Engineer: What surface does the binder cover on this bacterial transposase?

The target, possibly one domain of the protein, is: MLTPQHIWLAREPVDMRRGIDTLTQYITDHLHQPWQGEAAFVFCNKARSRIKVLRWDKHGVWLCLRRLHQGHFIWPRQGDVAWLLSPEQADWLMKGIDWQRVDGLDLTGWK

The starting 64-residue minibinder is: MSFREMVELFKSAKSKEELKRRAREQARELRAFGLSRESSKSYVNSALIRAAREGEVDLSFLNQ

Here is the predicted structure of the unmutated complex.
Amino acid sequence: MLTPQHIWLAREPVDMRRGIDTLTQYITDHLHQPWQGEAAFVFCNKARSRIKVLRWDKHGVWLCLRRLHQGHFIWPRQGDVAWLLSPEQADWLMKGIDWQRVDGLDLTGWK
Amino acid sequence: MSFREMVELFKSAKSKEELKRRAREQARELRAFGLSRESSKSYVNSALIRAAREGEVDLSFLNQ
């Protein structure tokens, strides 16, 4: 199977005017998560209407802006400053679905 | 272990008890990697949901 991509969600909103270098510095200074190799970091604005995805691979870095046709991105307001998303959760997030509660289940709970 | 490998691990469980044990083990491994309990459970539960969508996996233990 494909090597898993580390996809990190930054809890705190950022200014969407930030570019690759500024967001990279933010990751280094505030998130303290491994970002080398094949990693992606997802950021949102305060209104949760836009996200930027900063993605590294072995040759370079992409910065992509995403906006939903309708609705807003569902974003955590508490907990870890950075969240590791599974590929499944990243897909849910990108569609505007609550990636922490799917099919009525709280994904952070179970005993 | 990759996300896909985790999903396959859950699909192959032969009982609800074995599935729950495997899920707990994977969450422990993620915590050892450095994730919080909340983040670890969130990740593992997403793999459980994918497994249920691909196969016959009983997720009733999640709804406690």

Analyst: It covers the target's strand at Trp83 and Leu84, the helix carrying Glu88, Gln89 and Trp92, and the loop ending in Trp110 and Lys111. All structures and binding effects here are computed, not measured, and may be mistaken.

Engineer: The first candidate gives the binder tryptophan in place of Ala23, alanine in place of Ser39 and leucine in place of Phe61. What happens?

Analyst: Computed binding goes up sharply, making this the parent sequence for further edits. In the second helix, Trp23 reaches target Lys111 as well as Trp110. Ala39 trades a hydrogen bond to target Asp80 for contact with Trp83, while Leu61 lets go of target Trp110. The binder also shifts, so the credit cannot yet be divided.

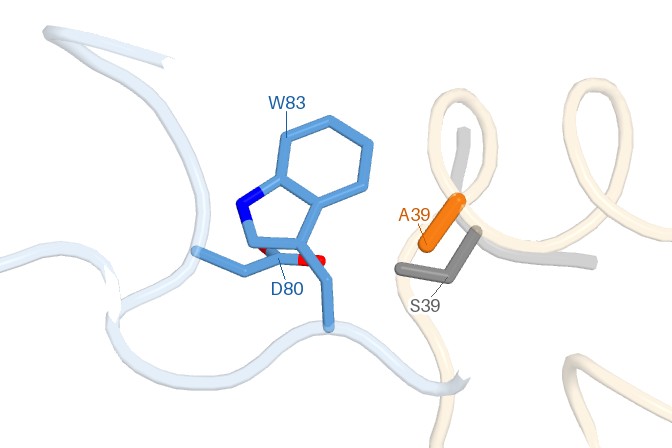
Alanine in place of Ser39 near target Asp80 and Trp83, with the old side chain gray, the new orange and target residues blue. The close-ups each come from a single predicted structure, whose polar contacts are dashed; the text counts only contacts that most of the models share.

Engineer: What about alanine in place of Trp23, isoleucine in place of Asn45 and glycine in place of Ser46?

Analyst: That is far inferior by the score. In the parent's third helix, Asn45 touches target Val102 and Leu107, and Ser46 hydrogen-bonds to target Ser86. No reliable bound arrangement emerges to show which edit matters most.

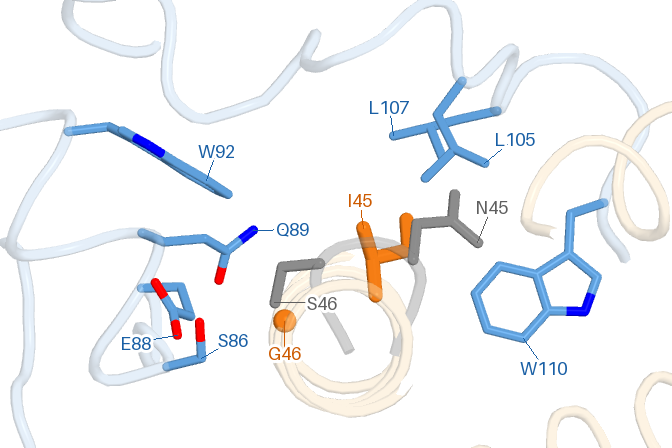
Isoleucine in place of Asn45 and glycine in place of Ser46, near target Ser86, Trp92 and Leu107.

Engineer: And alanine in place of Trp23 alone?

Analyst: Computed binding goes down. Alanine keeps no lasting hold on target Trp110 or Lys111, suggesting that the broad indole ring reaches this loop where a methyl group falls short.

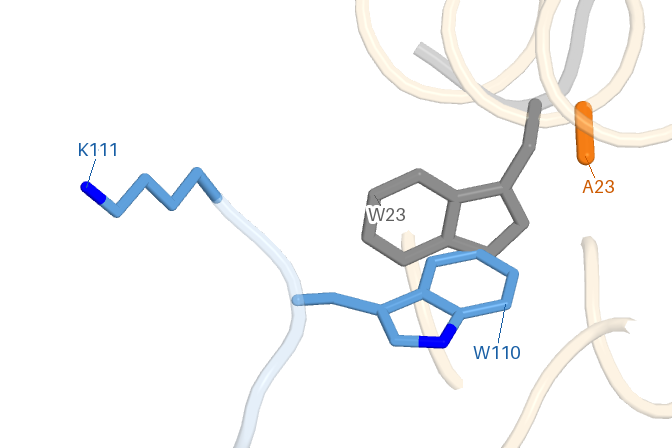
Alanine in place of Trp23, beside target Trp110 and Lys111.

Engineer: How does phenylalanine in place of Ser46 fare?

Analyst: It is predicted to be very harmful. Serine nestles against target Gln89 and Trp92 while bonding to Ser86, whereas the variant has no dependable placement. The ring lacks that hydroxyl and is probably too bulky.

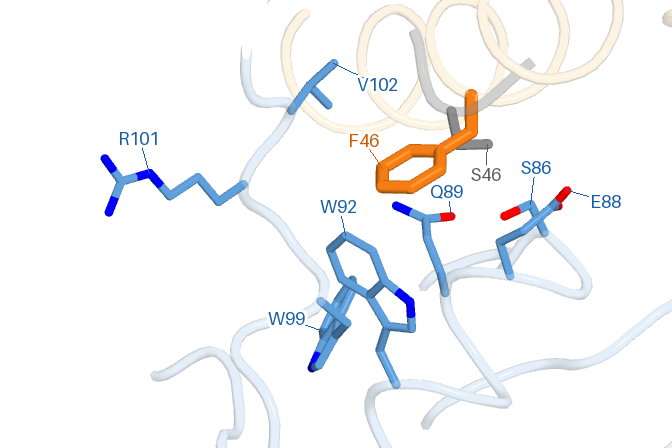
Phenylalanine in place of Ser46, among target Ser86, Gln89 and Trp92.

Engineer: What of glycine in place of Leu35, aspartate in place of Lys41 and phenylalanine in place of Leu59?

Analyst: Computed binding is about level, so the parent sequence stays. Asp41 forms a salt bridge with target Lys111 and Phe59 leans on target Leu105, but Gly35 gives up contact with target Leu84. Gains and losses may cancel.

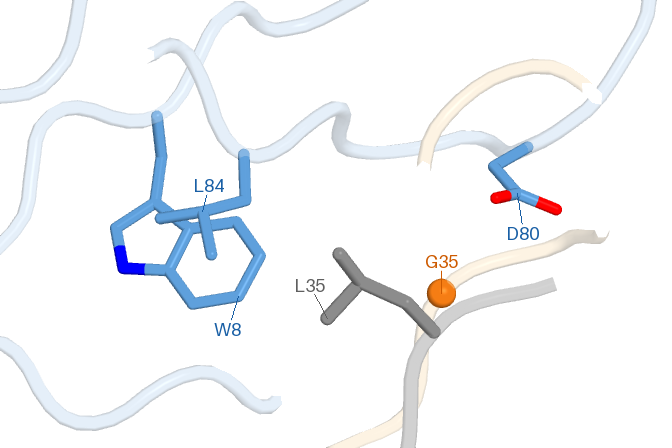
Glycine in place of Leu35, near target Trp8, Asp80 and Leu84.

Engineer: Suppose we have alanine in place of Trp23, valine in place of Lys41 and glycine in place of Ser46?

Analyst: Computed binding goes down steeply, and the complex is too uncertain to read. Lys41 only grazes target Trp110 in the parent, so losing the Trp23 ring and Ser46 hydroxyl seems the likelier cause.

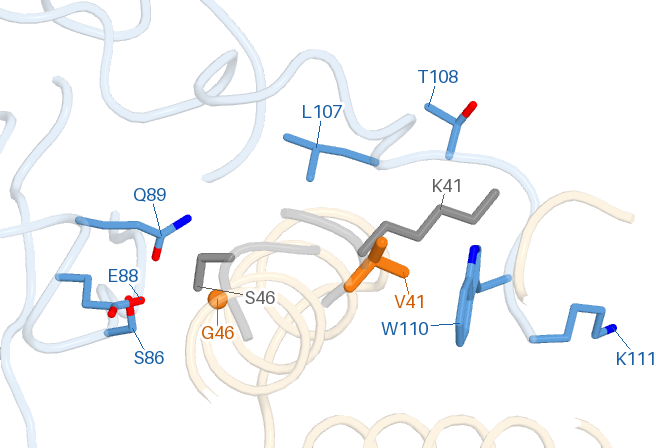
Glycine in place of Ser46 and valine in place of Lys41, with target Ser86, Gln89, Trp110 and Lys111.

Engineer: And glutamate in place of Lys41?

Analyst: This candidate is superior by the score and becomes the parent sequence. From the third helix, Glu41 lies against target Lys111 and forms a salt bridge, plausibly turning repulsion between lysines into attraction. Binder Arg24 also gains packing and a hydrogen bond with target Trp110, the latter through its backbone.

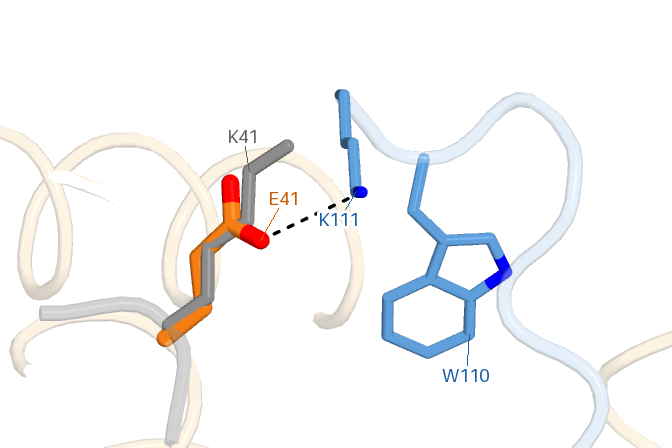
Glutamate in place of Lys41, beside target Trp110 and Lys111.

Engineer: What comes of tyrosine in place of Phe3 and lysine in place of Leu19?

Analyst: The pair is predicted to be very harmful. In the parent, Phe3 in the first helix covers target Ser86, Pro87 and Glu88, and Leu19 meets target Trp110. Added polarity may disturb either patch, but the variant has no trustworthy placement to check.

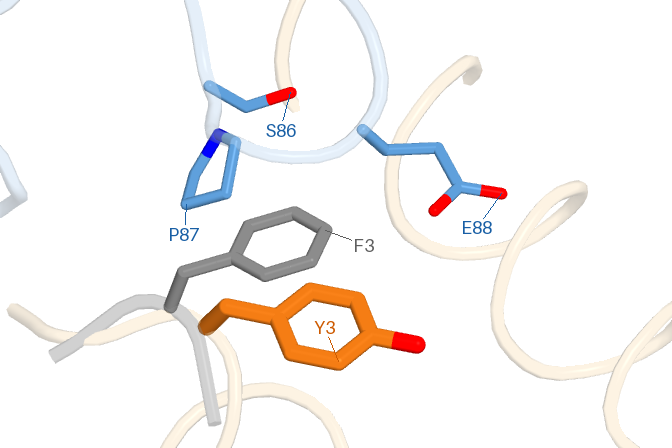
Tyrosine in place of Phe3, overlaid on the parent's pose, by target Ser86, Pro87 and Glu88.

Engineer: How about alanine in place of Ser42 and leucine in place of Ile49?

Analyst: Computed binding goes down. Both sit in the third helix. Ala42 keeps the backbone hydrogen bond to target Gln89 but loses the side-chain one. Ile49 touches target Trp92, Val102 and Leu105, whereas leucine keeps only Val102.

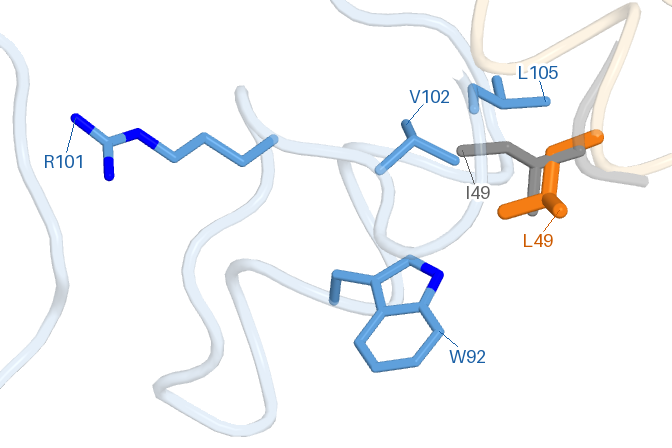
Leucine in place of Ile49, among target Trp92, Val102 and Leu105.

Engineer: What does alanine in place of Ser42 do by itself?

Analyst: It is inferior by the score. The hydroxyl's bond to target Gln89 disappears again, so it probably contributes. Binder Leu48 also loses touch with target Leu105 and Trp110.

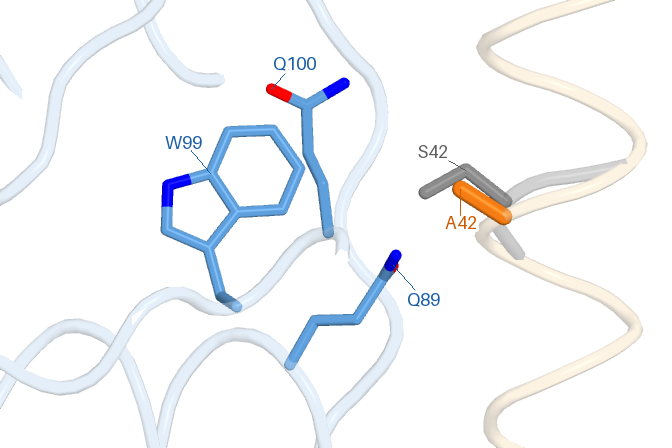
Alanine in place of Ser42, near target Gln89, Trp99 and Gln100.

Engineer: Consider arginine in place of Lys20, lysine in place of Tyr43 and glycine in place of Ser46.

Analyst: Computed binding goes far down, with no convincing docked arrangement. In the parent, Lys20 rests on target Trp110 and Tyr43 spans target Leu84, Leu85 and Ser86. Glycine could loosen the helix besides removing a hydrogen bond, but its share is not isolated.

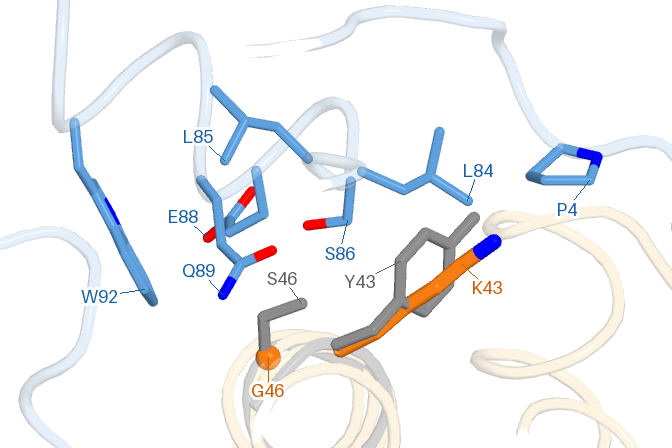
Lysine in place of Tyr43 and glycine in place of Ser46, overlaid on the parent's pose, near target Leu84, Ser86 and Gln89.

Engineer: And leucine in place of Ile49 alone?

Analyst: That is far inferior by the score. Leucine now keeps target Trp92 and Leu105 but misses Val102, and binder Ser46 parts from Trp92. The two side chains are equal in size, so isoleucine's branching probably fits this hydrophobic patch better.

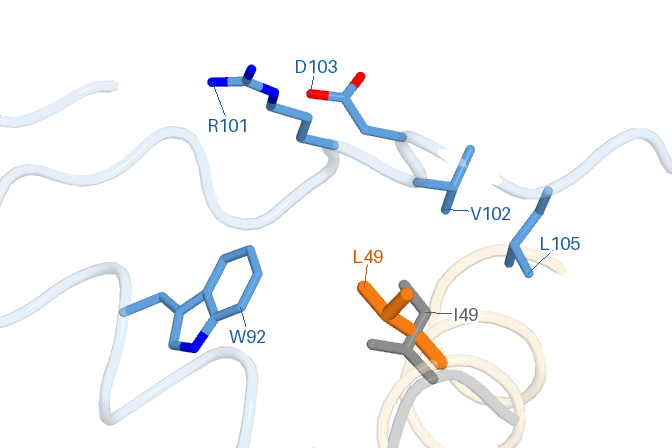
Leucine in place of Ile49, with target Trp92, Val102, Asp103 and Leu105.

Engineer: What if asparagine in place of Phe3 accompanies leucine in place of Ile49?

Analyst: Together they are predicted to be harmful. Asn3 retains only target Pro87, and Leu49 merely brushes target Leu105. The contacts do not explain why the leucine costs less in either pairing than alone.

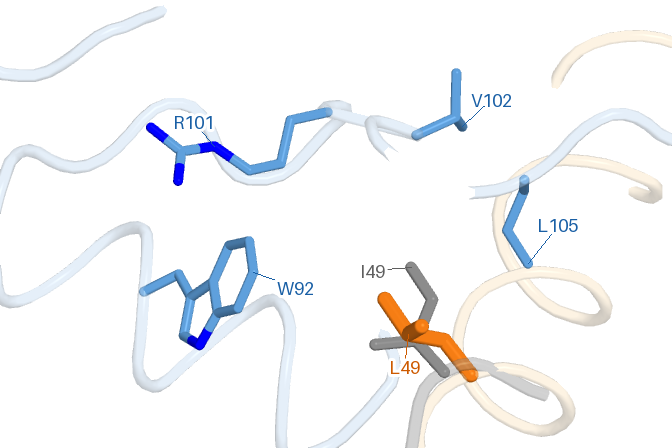
Leucine in place of Ile49, beside target Trp92, Arg101, Val102 and Leu105.

Engineer: How do alanine in place of Trp23 and glutamine in place of Phe33 fare?

Analyst: Computed binding goes down. The ring's contacts with target Trp110 and Lys111 vanish, as does binder Glu41's salt bridge. Phe33 has only a glancing contact with target Met1 to lose, so the missing tryptophan may be explanation enough.

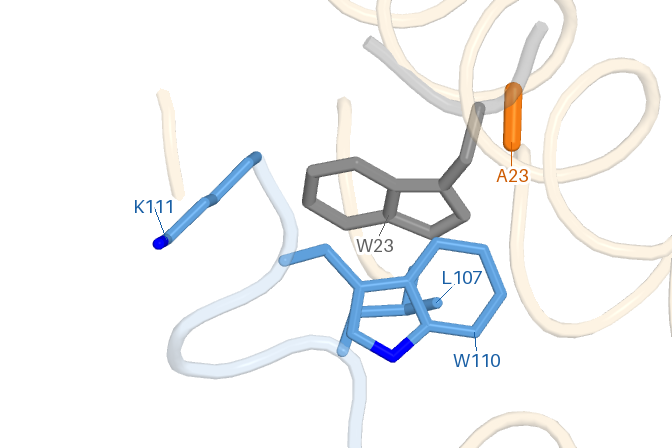
Alanine in place of Trp23, near target Leu107, Trp110 and Lys111.

Engineer: What about isoleucine in place of Leu19 and methionine in place of Asn45?

Analyst: By the score, this candidate is far inferior. Yet Ile19 still meets target Trp110, and Met45 keeps target Val102 and adds Leu107. Binder Leu48 loses target Leu105, but the contacts hardly account for so large a drop.

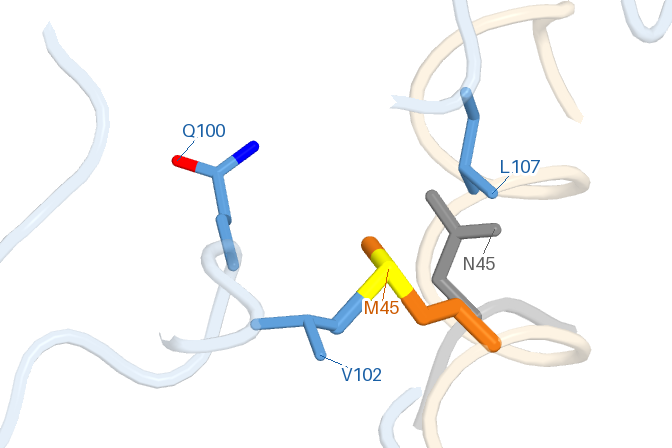
Methionine in place of Asn45, by target Gln100, Val102 and Leu107.

Engineer: Take alanine in place of Ser42, lysine in place of Asn45 and glutamate in place of Leu59.

Analyst: The set is predicted to be very harmful. Lys45 leaves target Val102 for Leu105 and Leu107, Ala42 lacks the hydroxyl for target Gln89, and Glu59 loses leucine's contact with target Leu105. Charges may suit this nonpolar stretch poorly, adding to the cost of Ala42.

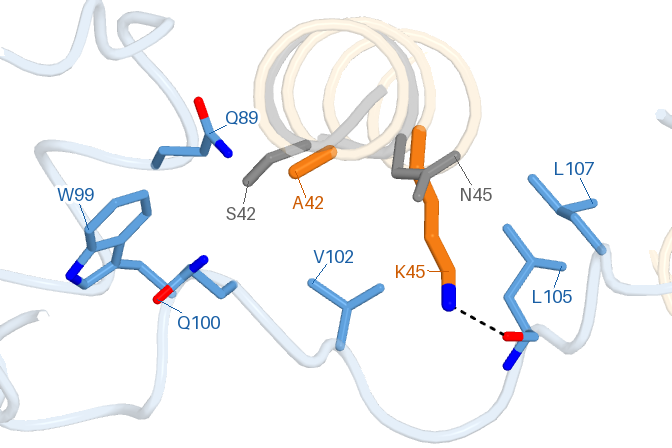
Lysine in place of Asn45 and alanine in place of Ser42, near target Gln89, Val102, Leu105 and Leu107.

Engineer: And proline in place of Leu35 with aspartate in place of Glu41?

Analyst: Computed binding goes up, and both edits enter the parent sequence. Pro35 keeps target Leu84 but releases Trp8, while Asp41 preserves the salt bridge to target Lys111 with less packing. Binder Phe33 now meets target Leu84, and binder Ser36 bonds through its backbone to target Asp80. Proline may steady the loop between helices, though neither edit is isolated.

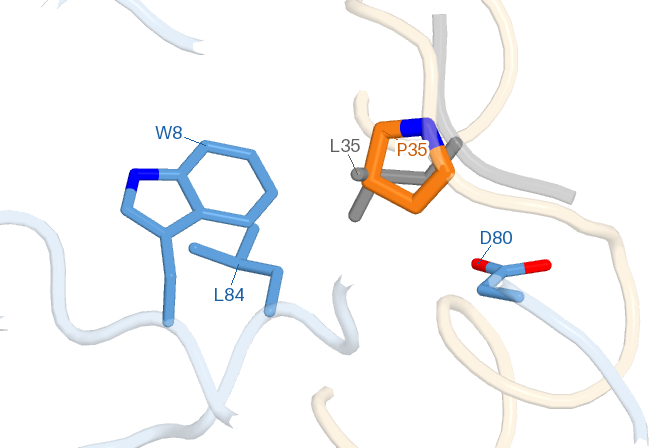
Proline in place of Leu35, near target Trp8, Asp80 and Leu84.

Engineer: Which design comes out best overall?

Analyst: That one, which is far superior to the start by the score. It carries Trp23, Pro35, Ala39, Asp41 and Leu61: MSFREMVELFKSAKSKEELKRRWREQARELRAFGPSREASDSYVNSALIRAAREGEVDLSLLNQ

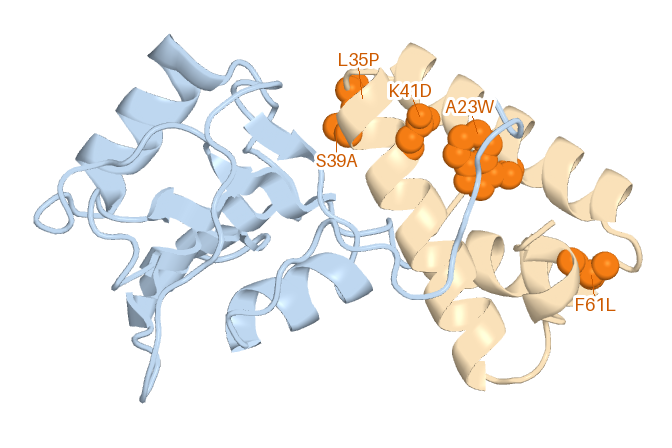
The whole final complex, with the target pale blue, the binder pale orange and side chains that differ from the start as orange spheres.

Engineer: So what does this target want from a binder?

Analyst: The predictions favor a large aromatic at binder position 23 against target Trp110 and Lys111, and an acid at 41 facing that lysine. Along the third helix, they favor small hydrogen-bonding serines at 42 and 46, for target Gln89 and Ser86, and isoleucine at 49 between target Trp92, Val102 and Leu105.

With less certainty, because the evidence comes from combined edits, they favor keeping binder Phe3 and Tyr43 as aromatic cover around target Ser86, along with binder Leu19, Asn45 and a proline at 35. They disfavor shrinking 23, removing the hydroxyl at 42, adding bulk or probably glycine at 46, and treating leucine as interchangeable with isoleucine at 49.